Engineer: The target is small nuclear ribonucleoprotein Sm D2: MSQYASVPKSELDESQIRELEEWEISQGPLSVLQQAVRNNSQVLISLRNNKKLLARVKAFDRHANMVLENVKEMWVETPKGKNAKPVNKDRFISKMFLRGDSVILVLRNAA

The starting binder is a nanobody, numbered sequentially along its chain: EVQLVESGGGLVQAGGSLRLSCVASGIIDDSDALAWYRQPPGNERDWVATIFEDNTYYADSVKGRFTVSRDNAKNTLYLQMNSLEPEDTATYYCWDMDRRIWGQGTLVTVSS

Predicted complex (target, then binder):
């Protein structure tokens, strides 16, 4: 646990606040994003609108707001009609900002 | 090394408006995701708004009242705050997400 975790942020200088934030990211549930940025690796992100993103994480914050690159956005559509089958759809987005509140979960993209 | 300096904070009555500025000491371009955050007294730092390329994004609590913009020629990020409420009282920070650089903050106090 960081030496600053129990200290009110108003009592910390900027370098101490940055140290606390780095510690929180490395020990908390956002460690997947931190490792992805450090390793320049892809993540799979499930969104609340039932789409999935396969992307490289350029940057993120503690709220899981993200800057993503080389994004493959994937979803399923079911055409109207009798006996219609679901169709897989995707598109490419070179770079995007993603709001953290749209994220259900983030997984490392296992080989 | 880029530094960020916020200004424009102050005391304002509820319903009023303020415009915050964040000046960068180095070059900012459209490839940088630039954001405003705020820290209410005794609380954690919350996301307010982001500008990235030609797109803007807002927290639900400020959508429709706040507008983020930038002037790349002046290396400046702006936050126009309208219809201010006492709950908007906070220290406001600008943030360069790509460089992970924070400004020092500017205090906004909204009185009822």

Analyst: Every structure and outcome here is a computed prediction, with no lab measurement behind it.

Engineer: Binder Met97, in CDR3, rests against target Phe97. How does M97F alter predicted recognition?

Analyst: It improves greatly, and this variant becomes the template, the design to beat. The new ring keeps that contact and also reaches target Ala59 and Val67, probably filling a hydrophobic patch more fully than methionine.

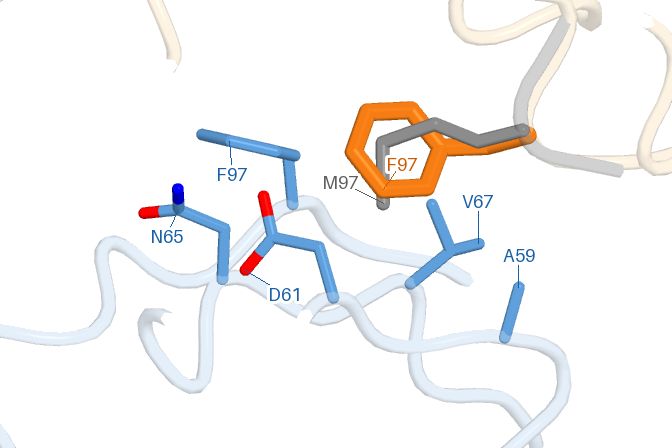
M97F near target Ala59, Val67 and Phe97, with the old side chain gray, the new one orange and target residues blue. The close-ups each come from a single predicted structure, whose polar contacts are dashed; the text follows the consensus of the predictions, so the two can differ.

Engineer: In CDR2, Tyr57 lies against target Phe97, and Tyr58's backbone hydrogen-bonds to target Arg99. Is Y57D+Y58F worth pursuing?

Analyst: No, it is predicted to bind worse. Asp57 touches target Phe97 and Arg99, and the backbone bond survives. Aspartate may be a poorer partner for an aromatic ring, though either change could be responsible.

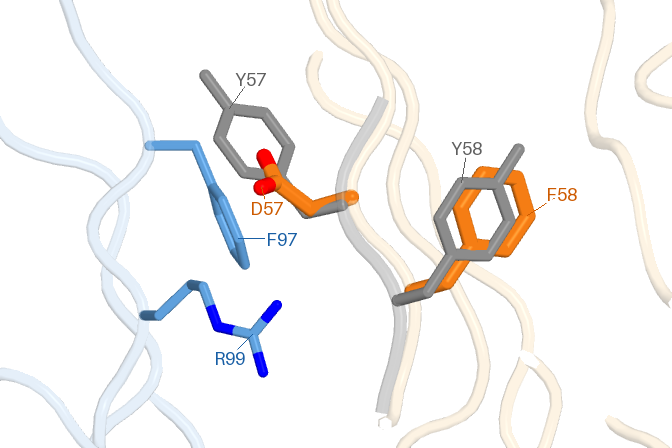
Y57D+Y58F beside target Phe97 and Arg99.

Engineer: Ser31 in CDR1 makes a backbone hydrogen bond to target Lys95, and Thr50 in CDR2 contacts target Phe97. Is S31N+T50V predicted to be the better binder?

Analyst: No, far worse. Val50 keeps its contact, but the binder shifts and Asn31's backbone bonds to target Lys58 instead. New packing on target Val67 and Lys95 apparently cannot offset losing the Tyr58 bond and binder Asp98's salt bridge to Lys95.

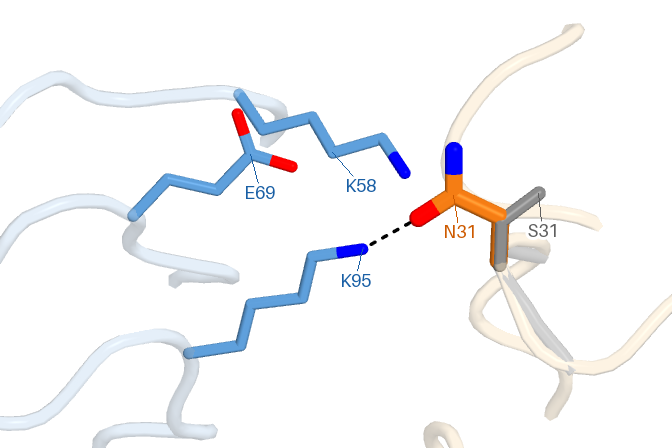
S31N with target Lys58, Glu69 and Lys95, the earlier binder laid onto the new pose.

Engineer: Ala33 in CDR1 just grazes target Val67, while Tyr57 meets target Phe97. What's the likely effect of A33L+Y57I?

Analyst: Likely a large loss in binding. No reliable pose emerges, so there are no contacts to interpret. Crowding at 33 and removing the ring at 57 are both plausible causes.

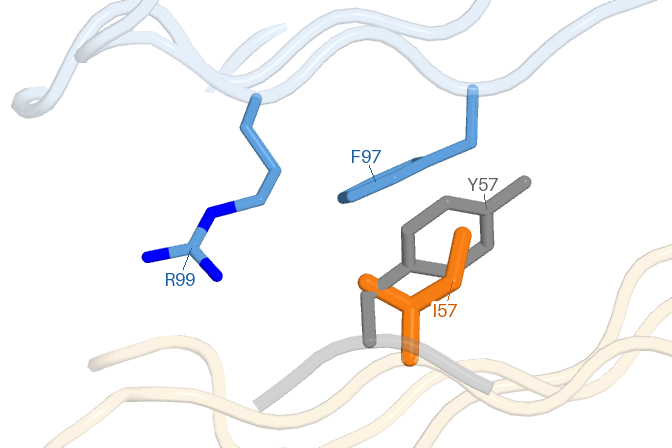
Y57I with target Phe97 and Arg99.

Engineer: What happens to affinity when Y57R alone replaces that tyrosine next to target Phe97?

Analyst: Predicted affinity falls sharply, and the binder's placement is again uncertain. I infer that the ring matters, and a positive charge near target Arg99 may add to the cost.

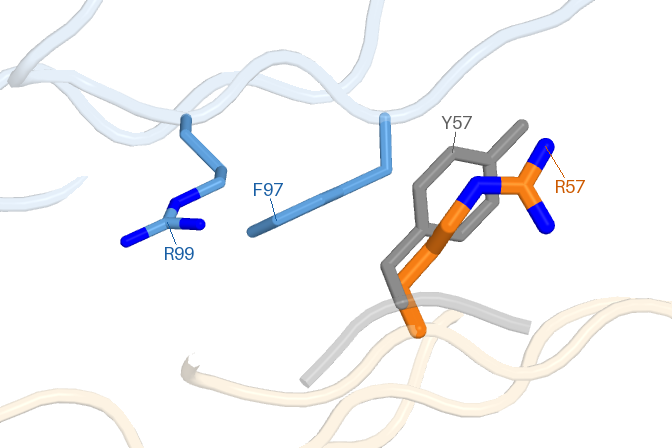
Y57R with target Phe97 and Arg99.

Engineer: Binder Phe97 covers target Ala59, Val67 and Phe97. Would you expect F97Q to destabilise the complex?

Analyst: Yes, probably severely. The prediction settles on no dependable pose. Glutamine is about as long as the original methionine, but its polar amide likely suits this greasy patch poorly.

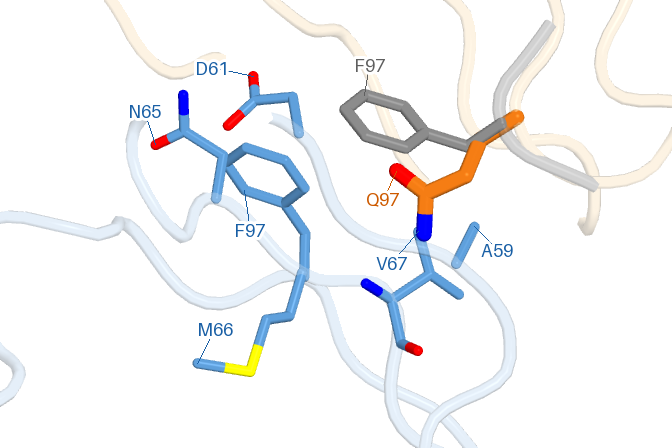
F97Q laid onto the template's pose, near target Ala59, Val67 and Phe97.

Engineer: How does S31L+F97Y alter recognition, changing both the serine bonded to target Lys95 and the ring on that patch?

Analyst: Predicted recognition worsens greatly. Leu31 has no stable contact, and Tyr97 keeps target Val67 and Phe97 but loses Ala59. Burying a hydroxyl may be costly, though I can't separate that from the lost bond at 31.

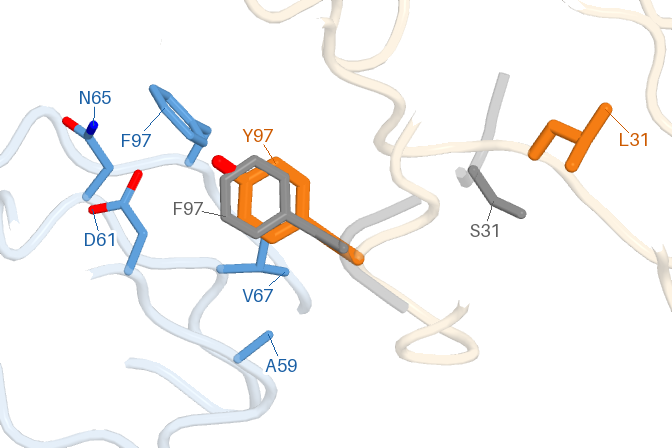
S31L+F97Y, with target Ala59, Asp61, Asn65, Val67 and Phe97.

Engineer: Ala33 brushes target Val67, and Phe52 in CDR2 sits against target Lys95 and Met96. Is A33P+F52Y worth pursuing?

Analyst: No, modelled binding is much worse. Both new residues pack against Val67, and Tyr52 also hydrogen-bonds to target Glu69. However, Ser31 switches to target Lys58, and the Tyr58 bond and Asp98 salt bridge disappear. The new contacts seem to come at the expense of established ones.

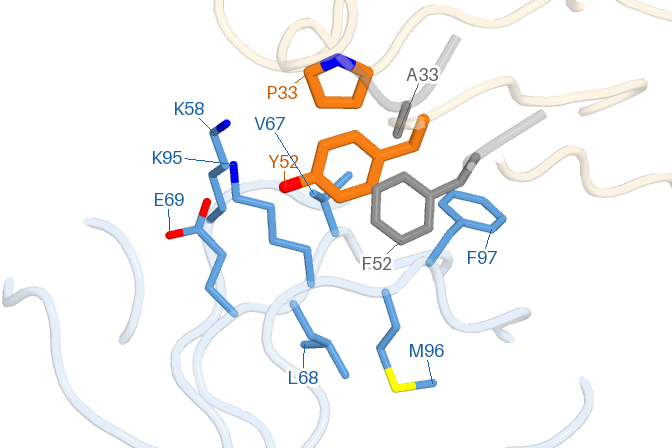
A33P+F52Y among target Lys58, Val67, Glu69, Lys95 and Met96.

Engineer: Asp98 in CDR3 pairs with target Lys95 but lies near the like charge of target Glu69. Is D98E predicted to be the better binder?

Analyst: No, much worse. Glu98 keeps the salt bridge and touches target Lys58, so the contacts don't explain the loss. Keeping the charge is apparently not enough.

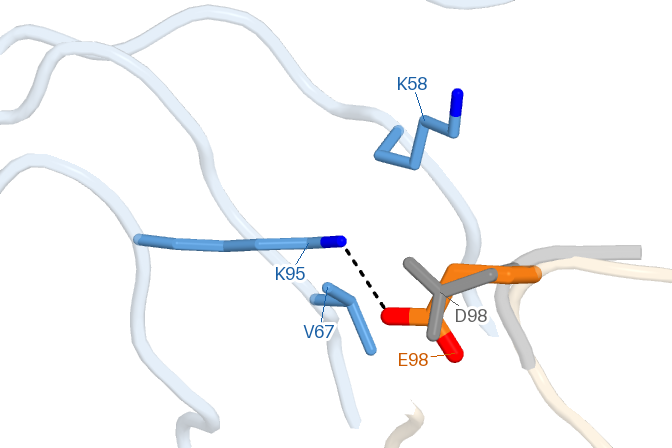
D98E with target Lys58, Val67 and Lys95.

Engineer: What's the likely effect of F97D, replacing the ring on target Ala59, Val67 and Phe97?

Analyst: Likely a major loss in binding, with no trustworthy pose. Aspartate would cover less of the patch and bury a charge near target Asp61, which fits a preference for hydrophobic residues here.

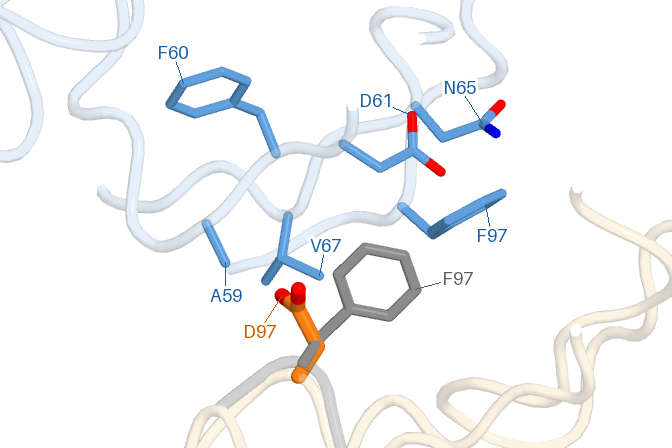
F97D laid onto the template's pose, near target Ala59, Asp61, Val67 and Phe97.

Engineer: Thr56 in CDR2 has no consistent target contact. What happens to affinity with T56L?

Analyst: Predicted affinity holds about steady, and the template keeps threonine. Leu56 doesn't engage the target either, so its extra hydrophobic surface presumably has nothing to bind.

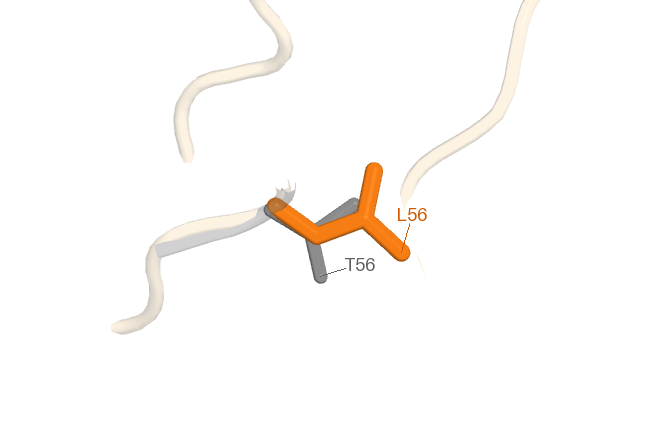
T56L, with no target residue near enough to draw.

Engineer: Would you expect F52G to destabilise the complex, given Phe52's contacts with target Lys95 and Met96?

Analyst: Yes, the predicted loss is large. Gly52 makes no lasting contact, and Tyr58's bond to target Arg99 goes too. Removing the side chain probably leaves a gap and may loosen CDR2.

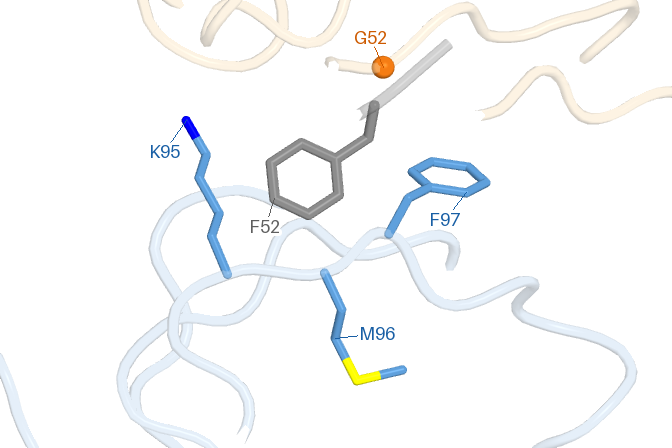
F52G opposite target Lys95, Met96 and Phe97.

Engineer: How does Y57K alter recognition where tyrosine now meets target Phe97?

Analyst: It worsens greatly in the prediction. Lys57 still touches Phe97, but a flexible chain is probably a poor substitute for a ring. Lysine and arginine both bring positive charge near target Arg99, which may be why they fare worse than the aspartate variant.

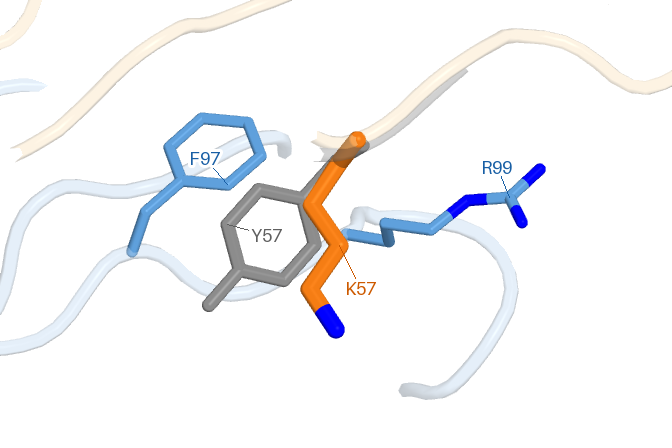
Y57K beside target Phe97 and Arg99.

Engineer: Binder Ala59 in CDR2 skims target Arg99, and Arg100 in CDR3 leans on target Ala59. Is A59Q+R100V worth pursuing?

Analyst: No, it is predicted to bind worse. Gln59 still only skims Arg99, while Val100 loses touch with the target. Valine may be too short, though the glutamine could also contribute.

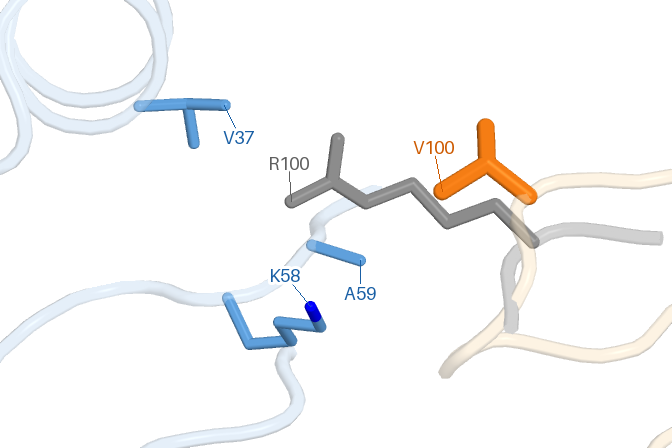
R100V near target Val37, Lys58 and Ala59.

Engineer: Neither Asp32 in CDR1 nor Glu53 in CDR2 contacts the target consistently. Is D32S+E53D predicted to be the better binder?

Analyst: No, far worse. Ser32 remains out of contact and Asp53 only grazes target Lys95. The contacts offer no explanation, though loop shape or the lost negative charge might matter.

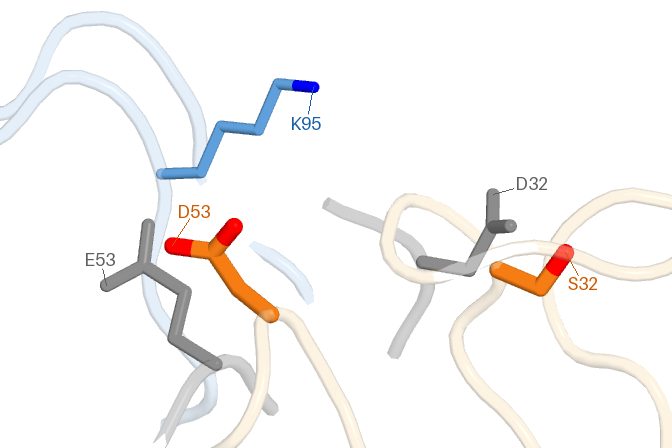
D32S+E53D near target Lys95.

Engineer: What's the likely effect of A33H alone, where alanine scarcely reaches target Val67?

Analyst: Likely a large loss in binding. His33 packs against target Val67 and Lys95, but binder Phe52 loses target Met96. Together with the leucine and proline variants, this suggests there is little room at 33.

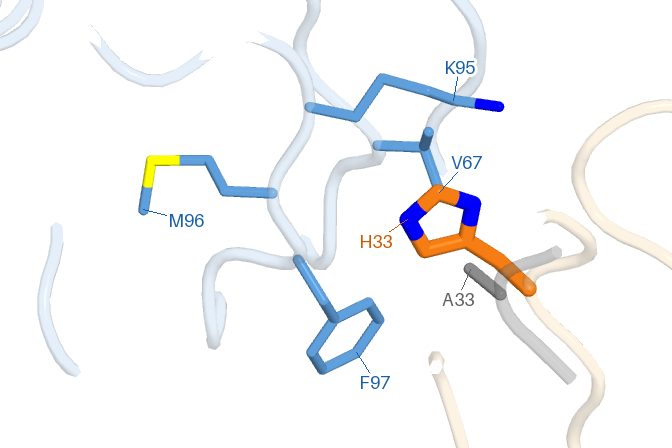
A33H with target Val67, Lys95, Met96 and Phe97.

Engineer: Phe52 contacts target Lys95 and Met96, and Arg100 contacts target Ala59. What happens to affinity with F52L+R100K?

Analyst: Predicted affinity rises, and both changes join M97F in the template. Leu52 keeps the old contacts and adds target Phe97, Lys100 hydrogen-bonds to the backbone of target Lys58, and binder Ala33 settles against target Val67. A more compact hydrophobic residue may allow a closer fit, but neither change can be credited alone.

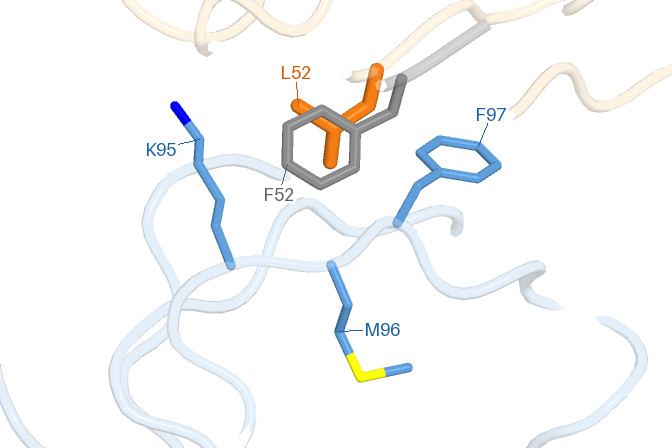
F52L against target Lys95, Met96 and Phe97.

Engineer: Ser31 bonds to target Lys95, and Thr50 touches target Phe97. Would you expect S31R+T50D to destabilise the complex?

Analyst: Yes, markedly, according to the prediction. Both contacts persist, but the binder moves. A carboxylate against Phe97 or another positive charge near Lys95 could be unfavourable.

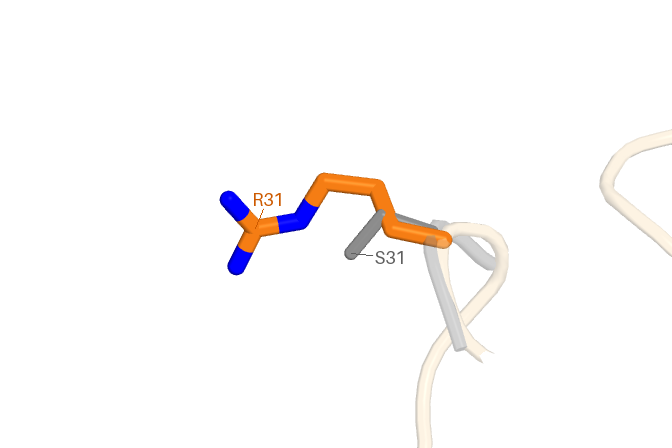
S31R, with no target residue close enough to draw.

Engineer: How does T50S+D98L alter recognition, with Thr50 on target Phe97 and Asp98 near target Glu69 and paired with Lys95?

Analyst: Predicted recognition worsens. Ser50 keeps its contact, Leu98 packs against target Val67, and binder Phe97 reaches target Phe60. The like-charge pairing with Glu69 goes, but so does the salt bridge, which may be worth more. The smaller serine could also play a part.

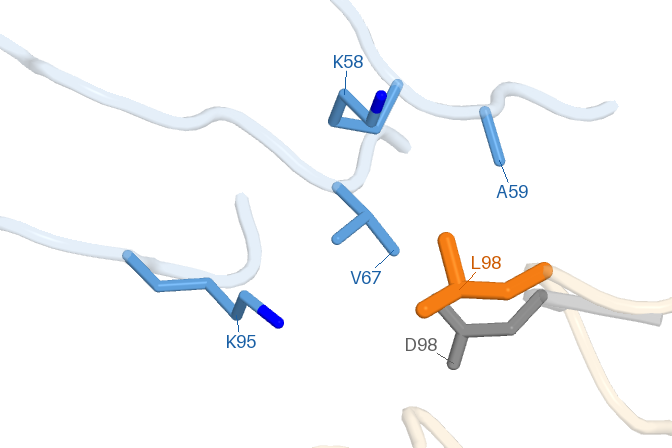
D98L with target Lys58, Ala59, Val67 and Lys95, the earlier binder laid onto the new pose.

Engineer: Which design is best overall?

Analyst: M97F+F52L+R100K, which has a confidently modelled interface and is predicted to bind far better than the start: EVQLVESGGGLVQAGGSLRLSCVASGIIDDSDALAWYRQPPGNERDWVATILEDNTYYADSVKGRFTVSRDNAKNTLYLQMNSLEPEDTATYYCWDFDRKIWGQGTLVTVSS

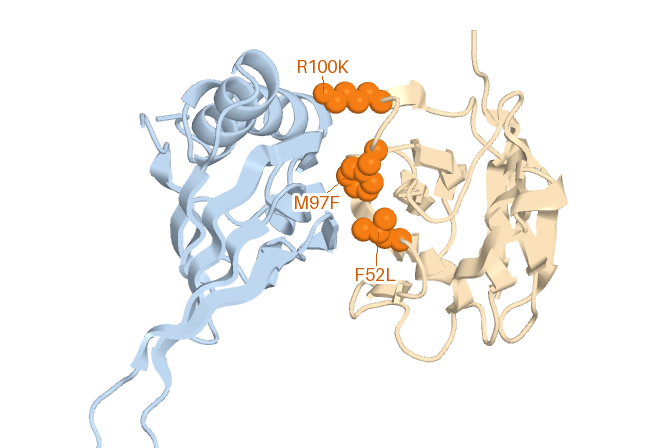
The final complex, with the target pale blue, the binder pale orange and the changed side chains as orange spheres.

Engineer: What does this target want from a binder?

Analyst: The predictions favor hydrophobic cover for the strand surface around target Ala59, Val67 and Phe97. On the binder, that means phenylalanine at 97 and tyrosine at 57, with Trp47 and Thr50 also against target Phe97. Position 52 appears to need a hydrophobic side chain and 100 a long basic one, with leucine and lysine the best pair tried. Position 33 does best as a small alanine.

Polar contacts surround that core. Target Lys95 takes binder Asp98 and the backbone of Ser31, while target Arg99 takes binder Asp60 and the backbone of Tyr58. In the framework, Tyr37 bonds to target Asp61, and Glu44 and Asp46 pair with target Arg62, though these residues and Asp60 are never varied.

The predictions argue against polar or charged residues at binder position 97, positive charge at 57, glycine at 52, bulk at 33 and even glutamate at 98. They also give little reward to extra contacts that displace the existing bonds to target Lys95 and Arg99.